# Editing a nanobody against a DUF4440 domain-containing protein

Target, a bacterial DUF4440 domain-containing protein: MLATTPLEAVKELDDALERGDLEAVLSFYEDDAVVVVEPGRLARGKKDLGEFFTYLFTLTPSARQIKTRVIEAGNIALFISKWVFSGFDGNGQPISREAIATCVFRKNADEKWRLVIDNSFGPAILETTDP

Starting nanobody, numbered sequentially along the chain: QVQLQESGGGLVQAGDSLRLSCAASGRLSSKDAMGWFRQAPGKEREFVAASGSVPVLRDSVKGRFTISRNNAKNTVYLQMNSLKPEDTAVYYCVAIVRRGDDPFSFGPLDFYWGQGTQVTVSS

A model of the two together, with the target as the first chain:
Amino acid sequence: MLATTPLEAVKELDDALERGDLEAVLSFYEDDAVVVVEPGRLARGKKDLGEFFTYLFTLTPSARQIKTRVIEAGNIALFISKWVFSGFDGNGQPISREAIATCVFRKNADEKWRLVIDNSFGPAILETTDP
Amino acid sequence: QVQLQESGGGLVQAGDSLRLSCAASGRLSSKDAMGWFRQAPGKEREFVAASGSVPVLRDSVKGRFTISRNNAKNTVYLQMNSLKPEDTAVYYCVAIVRRGDDPFSFGPLDFYWGQGTQVTVSS
């Protein structure tokens, strides 16, 4: 509920994702947050993020953080994680993807950490071509 | 392109059951997702259930609600048992159409929403 560290925020966000709680998921993002939804493609703002997460819910999502590092500088934090997304596609086939996330959090006046940049694909975005 | 028509809402007492239906017209394949959201007064629209190949339900309704889909009729159903006053909301059907074949390609998603059907559960 109260996310006093970036890692606590990620754990609560992962739980909200798994239970399909859109309001809870979005509460971990700044209003102007940017999410890398795939290499070369960004989602911005409440409407786009809401659509992205609604789609994710249809995949029966589970997120597991394998190894994490957090670097804090004042009210900004760099979160780096080796993690796995698991789920099922529309035909019931299991799907999974392992990635290295590089995300930026900000600690706000309410002492809560929220995502500013959610790059769940990390350096892999360097390997994309322009759309 | 896809039009959705919900039915089955109404006023019931706590403990009762209701079955919501949502029929889609237009082009919708079995790989496209269908599901249900709800919105209580003064609250944000919240996810209730989705019918892919594996049903997904929000935790607060697991064990009480069931989602099913008839692909031949492009119709999704939400069976709501043991209704509680906190289930009172407008229930919206959604269809989510992915333009590509890659399930991890989140770019151009087309969302189609129904008009909503009211469910009121009196205590």
């Amino acid at each position: 509920m109260l996310a006093t560290t970036p890692l606590e925020a990620v754990k609560e966000l992962d739980d909200a994702l798994e239970r399909g709680d859109l309001e809870a998921v979005l509460s971990f993002y700044e209003d102007d947050a940017v999410v890398v939804v795939e290499p070369g493609r960004l989602a911005r703002g409440k409407k786009d993020l809401g659509e992205f997460f609604t789609y994710l819910f249809t995949l029966t999502p589970s997120a597991r953080q394998i190894k994490t590092r957090v670097i804090e500088a004042g009210n900004i934090a760099l979160f780096i994680s080796k993690w796995v997304f698991s789920g099922f596609d529309g035909n019931g086939q299991p799907i999974s993807r392992e990635a290295i996330a590089t995300c930026v959090f900000r600690k706000n006046a309410d002492e809560k950490w929220r995502l500013v940049i959610d790059n769940s694909f990390g350096p892999a975005i360097l390997e994309t071509t322009d759309p | 392109q896809v039009q959705l028509q919900e039915s089955g809402g109404g006023l019931v007492q706590a403990g009762d059951s209701l079955r919501l239906s949502c029929a889609a017209s237009g082009r919708l394949s079995s790989k496209d997702a269908m599901g249900w959201f709800r919105q209580a007064p003064g609250k944000e629209r919240e996810f209730v259930a989705a019918s892919g190949s594996v049903p997904v339900l929000r935790d607060s309704v697991k064990g009480r609600f069931t989602i099913s889909r008839n692909n031949a009729k492009n119709t999704v159903y939400l069976q709501m048992n043991s209704l509680k006053p906190e289930d009172t909301a407008v229930y919206y059907c959604v269809a989510i159409v992915r333009r590509g074949d890659d399930p991890f390609s989140f770019g151009p998603l087309d969302f189609y929403w129904g008009q909503g059907t009211q469910v009121t559960v009196s205590s």

Every structure and binding outcome here comes from a prediction, not a measurement.

## The binder's CDR3 and CDR2 loops

What does S105A+L109V, a pair of edits in the binder's CDR3, do to the starting design?

Result: The variant comes out far ahead in the prediction and becomes the best design so far. The starting design has no reliable placement on the target, whereas this one settles into a defined position. Binder V109 rests against Y55 on a target helix, and binder A105 just grazes E38 on a target strand. A compact, nonpolar valine plausibly suits the tyrosine ring, but the edits arrive together and there are no earlier contacts to compare, so neither can take the credit.

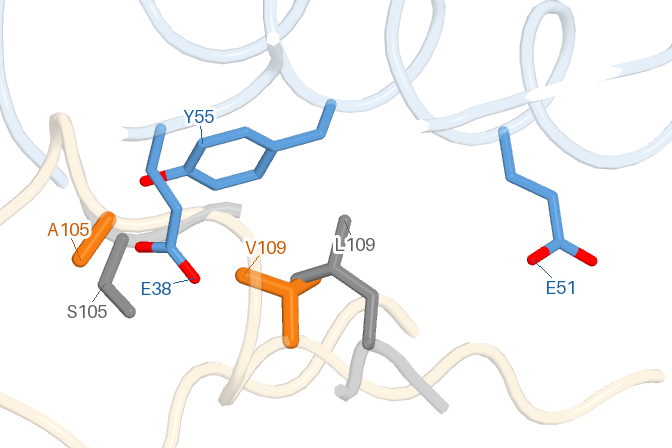
L109V and S105A near target E38, E51 and Y55, with old side chains in gray, new ones in orange and target residues in blue. Each close-up shows one of several predicted models, with close polar atoms joined by dashes; the text goes by what most predictions agree on, which may be fewer bonds.

How does the design fare with A50V+V109N, which enlarges a CDR2 side chain and makes a CDR3 one polar?

Result: It ranks about the same, and neither edit is kept. Binder V50 sits against target T58, which alanine only brushed, while binder N109 makes no lasting contact in place of valine's with target Y55. Nearby, binder F111 also leaves that tyrosine, binder G107 loses its backbone hydrogen bond to target E38, and binder F106 gains one to target R41. Gains and losses may cancel. In this setting, at least, valine at binder position 109 is not essential.

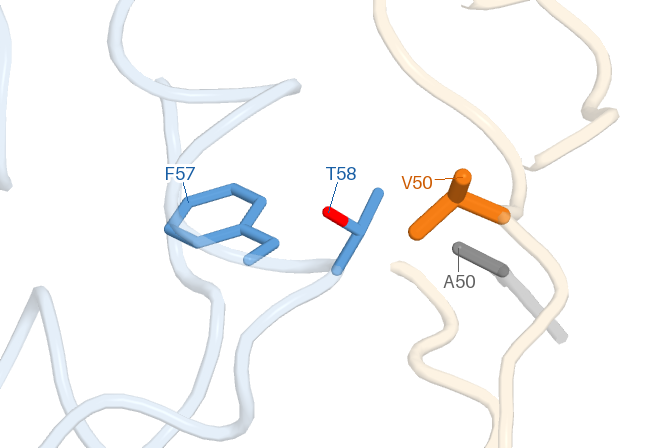
A50V beside target F57 and T58.

What follows from G52S+F111H, which adds a side chain in CDR2 and changes a ring in CDR3?

Result: The variant ranks far worse and is set aside. It can no longer be placed reliably on the target. Beforehand, binder G52 lightly touches target T58, and binder F111 lies across E51, T54 and Y55 of the target helix. The smaller, more polar histidine may cover that surface poorly, or serine may crowd a spot where glycine fits.

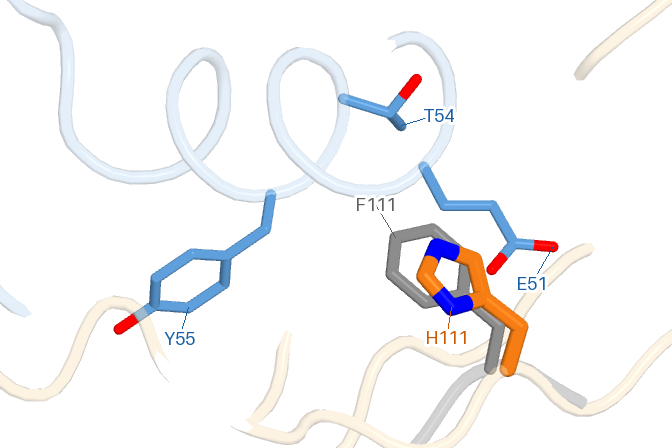
F111H with target E51, T54 and Y55.

Where does S53T+A105K leave the design, with an extra methyl group in CDR2 and a positive charge in CDR3?

Result: The pair is predicted to boost binding, and both edits enter the best design so far. Binder T53 keeps serine's hydrogen bond to the backbone of target D89 and adds contact with the ring of target F88. Binder K105, like alanine before it, only skims target E38, so their opposite charges may attract but form no salt bridge. Elsewhere, binder V56 meets target G20, and binder D102 loses a salt bridge with target R97. Either the extra packing or the charge could account for the gain.

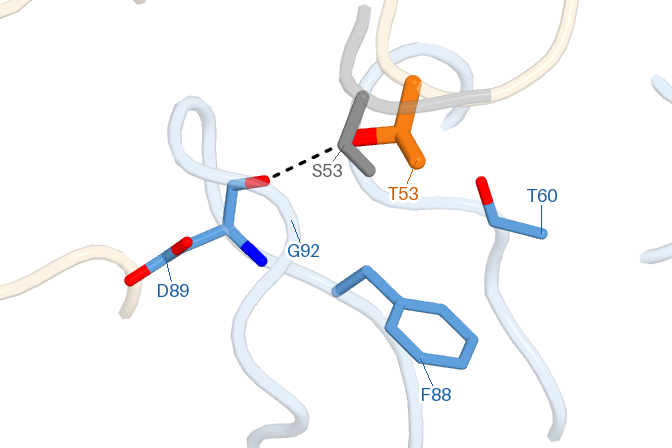
S53T among target T60, F88, D89 and G92.

## Around target E38 and Y55

What happens when neighboring CDR3 residues change together in F106R+G107A?

Result: This variant falls far behind in the prediction and is dropped. Binder F106 normally nestles among target V37, E51, F52 and Y55, spanning a strand and a helix. Arginine gives up all that packing, although both edited positions keep their backbone hydrogen bonds to target E38. Target Y55 also loses its hydrogen bond with binder P103 and its contact with binder F111. A charged side chain probably suits this largely nonpolar patch badly, though replacing the flexible glycine may also strain the loop.

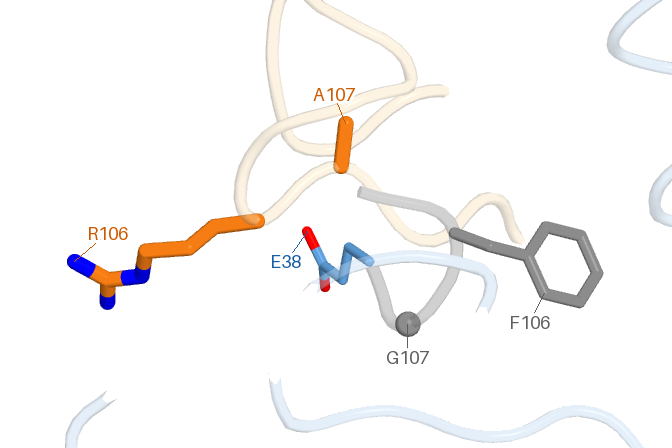
F106R and G107A near target E38, with the old binder laid onto the new pose.

How does the prediction respond to V54S+I96L, in CDR2 and CDR3 respectively?

Result: The edits are predicted to diminish binding sharply, and neither is carried forward. Binder S54 scarcely reaches T60, the target loop residue that valine leaned on. Binder L96 still meets target Y55 and now touches target T54 too, but the tyrosine loses its hydrogen bond with binder R98 and its contact with binder F111. Leucine branches farther from the backbone than isoleucine, and that difference in shape may unsettle its neighbors.

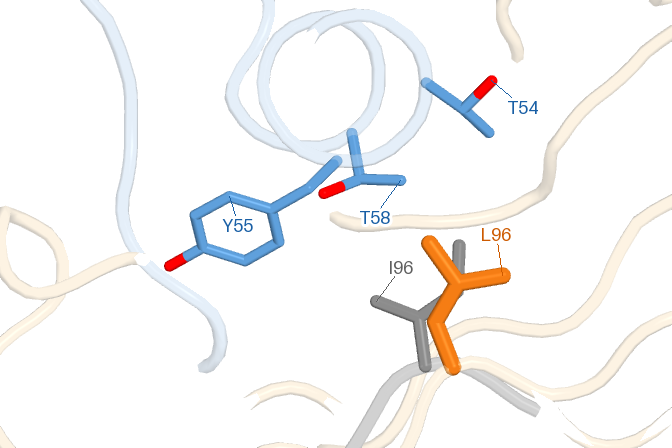
I96L next to target T54, Y55 and T58.

## The target's charged patch and the strand around I95

What if the same serine edit is paired with a charge reversal in CDR2, as V54S+D59K?

Result: The variant comes out roughly level, so the best design so far stands. Binder S54 again only grazes target T60. Binder D59 had a salt bridge with target R19 but also lay near the negative target D21, and lysine holds on to neither. Losing an attraction along with a repulsion may cost little overall. Since V54S is tolerated here, I96L is the likelier cause of the previous variant's drop.

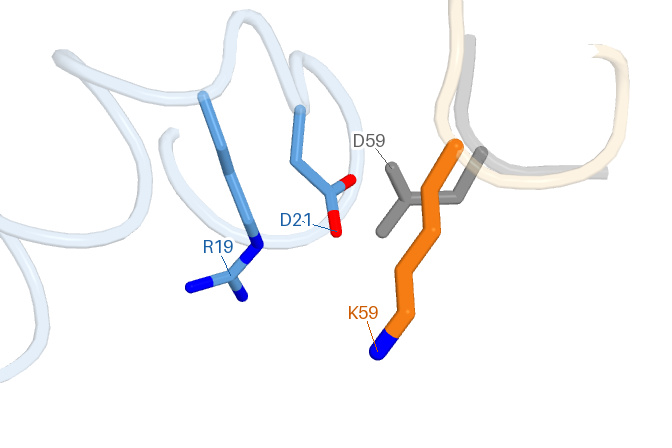
D59K with target R19 and D21.

What comes of introducing two amide side chains, in CDR2 and CDR3, with R58N+F104Q?

Result: The design ranks far worse, and both edits are discarded. Binder N58 loses the salt bridge that arginine made with target E23. Binder F104 had covered target F85, I95, S96 and R97. Glutamine still lies against target I95 and forms hydrogen bonds with target P94, S96 and R97, but leaves target F85. Binder F106 also shifts from target V37 toward target L56, L59 and F85. The new hydrogen bonds apparently cannot make up for losing the ring and the salt bridge together.

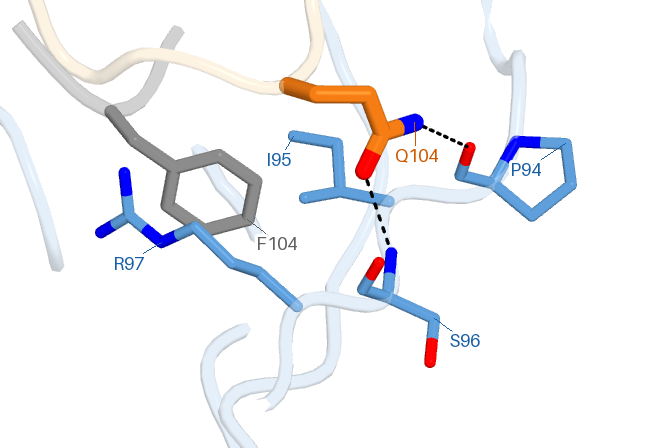
F104Q along target P94, I95, S96 and R97, with the old binder laid onto the new pose.

## The target's helices and neighboring loops

How does R98W+F111L, which adds an aromatic side chain at one CDR3 position and removes one at another, compare?

Result: It lands far behind in the prediction and is not kept. No dependable binding arrangement emerges. In the best design so far, binder R98 hydrogen-bonds to target Y55 while binder F111 presses against the same residue. Bulky tryptophan may be unable to reproduce that bond, and leucine lacks phenylalanine's broad, flat face. Either could be responsible.

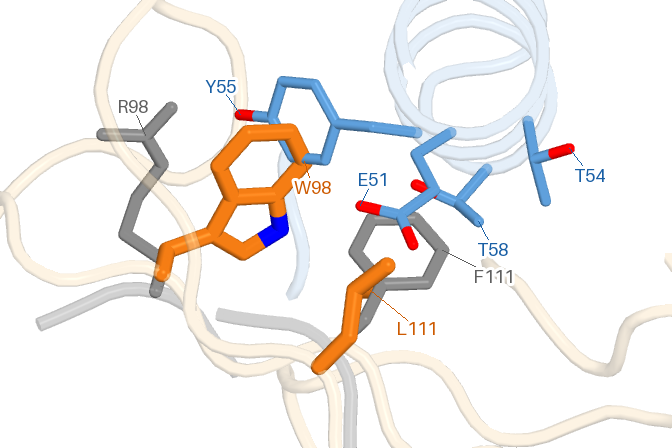
F111L and R98W near target E51, T54, Y55 and T58, with the variant laid onto the earlier design's pose.

What is the effect of T53S+R98N, which restores a CDR2 serine and shortens a CDR3 side chain?

Result: The variant ranks better and becomes the best design so far. Binder N98 keeps the hydrogen bond to target Y55, so that bond needs neither arginine's length nor its charge. Binder S53 now hydrogen-bonds to target T60, replacing threonine's contacts with target F88 and D89. A compact, neutral partner may fit more easily beside the tyrosine, although the serine's new bond could also contribute.

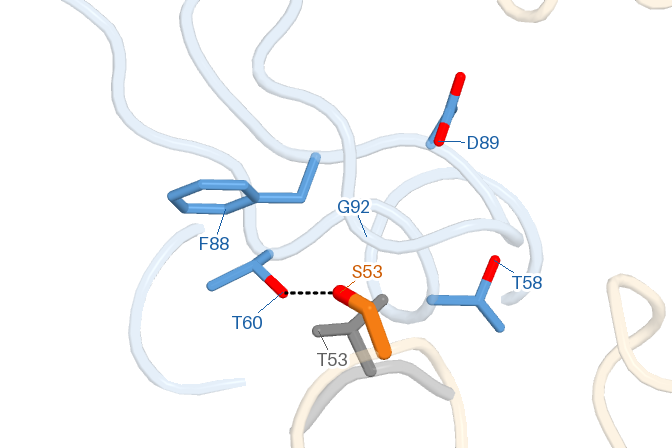
T53S among target T58, T60, F88, D89 and G92.

How do the adjacent CDR2 edits L57Y+R58K play out?

Result: Predicted binding is about unchanged, and the edits are not adopted. Binder position 57 stays at the fringe, with leucine brushing target R19 and tyrosine brushing target G20. Binder K58 preserves the salt bridge to target E23, which suggests that either positive side chain can serve there.

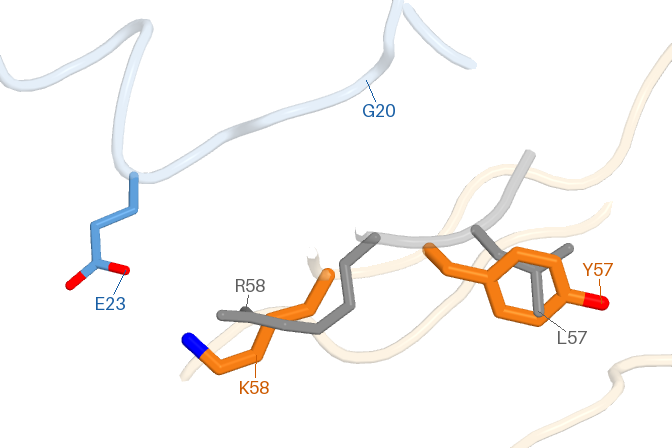
R58K and L57Y near target G20 and E23.

What does an exchange of nonpolar side chains in CDR3, I96V+F111M, bring?

Result: It is predicted to diminish binding greatly, so the best design so far is retained. The variant finds no convincing position on the target. Binder I96 and F111 both lay against target Y55. Valine shortens the first, and methionine replaces the second's rigid ring with a flexible chain. Nonpolar character alone seems insufficient here, though the two effects cannot be separated.

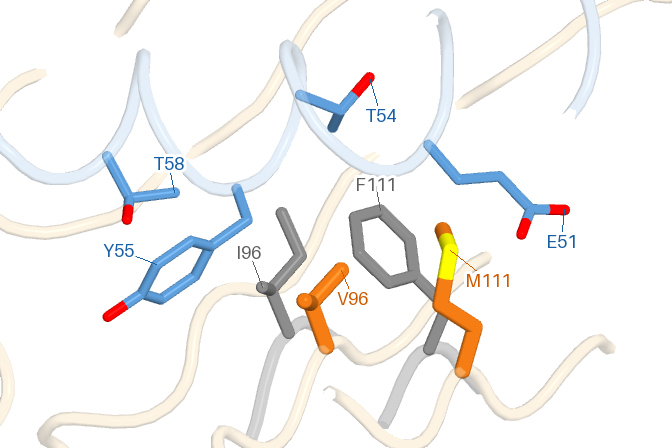
F111M and I96V with target E51, T54, Y55 and T58.

## From target Y55 to the loop around G90

What if the methionine edit comes with a different CDR3 change, in P103G+F111M?

Result: The variant ranks far worse and is left behind. Its placement on the target is uncertain. Binder P103 had rested on target D89 and I95 while its backbone hydrogen-bonded to target Y55. Glycine removes that packing surface and may loosen the loop. However, F111M appears in both this variant and the previous one and could explain both drops, so proline's own importance remains unproven.

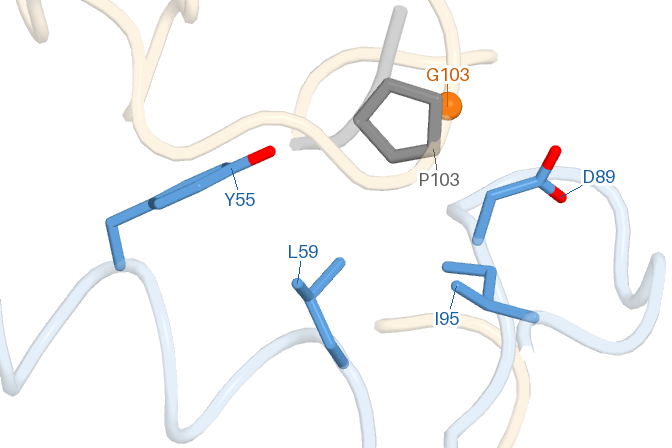
P103G among target Y55, L59, D89 and I95.

How does the design respond to leucines in CDR1 and CDR3, as K31L+I96L?

Result: It comes out far behind in the prediction, and neither edit stays. No trustworthy arrangement remains to compare with the old one, where binder K31 lay against target G90 and binder I96 against target Y55. A further large drop with I96L strengthens the suspicion that this position needs isoleucine's shape, although losing the lysine may contribute.

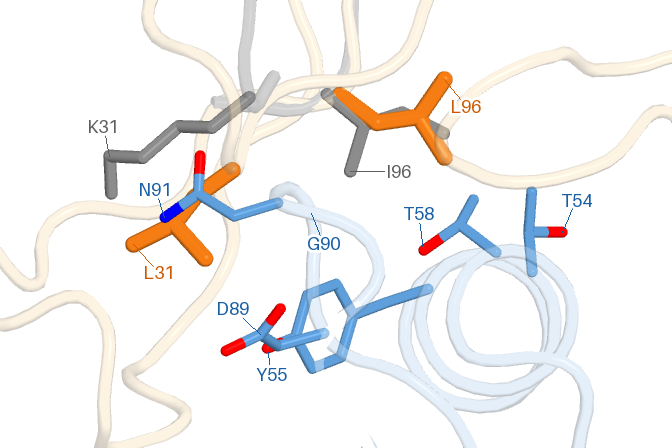
K31L and I96L with target T54, Y55, T58, D89, G90 and N91, the variant laid onto the earlier design's pose.

What happens when CDR1 gains a phenylalanine and CDR3 gives one up, in K31F+F104S?

Result: The pair is predicted to diminish binding severely and is not kept. The variant has no well-defined place on the target. Serine is too small to cover target F85, I95, S96 and R97 as binder F104 did, and the drop echoes the one seen with glutamine there. Still, both variants that replace binder K31 also rank far worse, so its contact with target G90 may matter too.

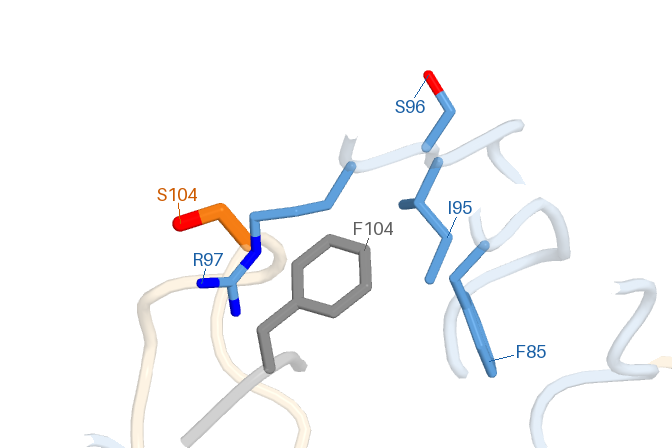
F104S beside target F85, I95, S96 and R97, with the variant laid onto the earlier design's pose.

## The whole interface

The best design overall is the variant produced by T53S+R98N. It differs from the start by R98N+S105K+L109V, ranks far better than the start and has a confidently predicted interface.

Its sequence: QVQLQESGGGLVQAGDSLRLSCAASGRLSSKDAMGWFRQAPGKEREFVAASGSVPVLRDSVKGRFTISRNNAKNTVYLQMNSLKPEDTAVYYCVAIVNRGDDPFKFGPVDFYWGQGTQVTVSS

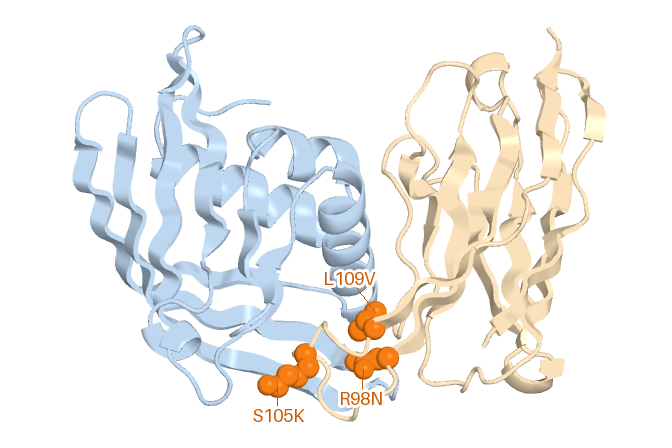
The whole final complex, with the target in pale blue, the binder in pale orange and side chains that differ from the start as orange spheres.

## What this target wants from a binder

The predictions favor a CDR3 that surrounds target Y55 with closely fitting side chains. On the binder, that means phenylalanines at 106 and 111, isoleucine at 96 and a hydrogen-bonding residue such as asparagine at 98, with valine at 109 as a more replaceable neighbor. The backbone of binder F106 and G107 holds target E38, with binder K105 alongside, while binder P103 and F104 cover the strand around target I95.

Outside CDR3, the favored designs have a small hydroxyl side chain at binder position 53, a positive one at 58 facing target E23, and lysine at 31. The binder's framework residues F37 and F47 also lie against the helix bearing target T54, but no variant tests them. Binder positions 50, 54, 57 and 59 appear more tolerant.

The predictions argue against replacing the binder's phenylalanines at 104, 106 and 111 or reshaping its I96, even with other nonpolar residues. They also suggest caution with binder G52, P103 and G107, and with a bulky ring at 98. Because every edit comes paired with another, these preferences are inferences, firmest where different variants agree.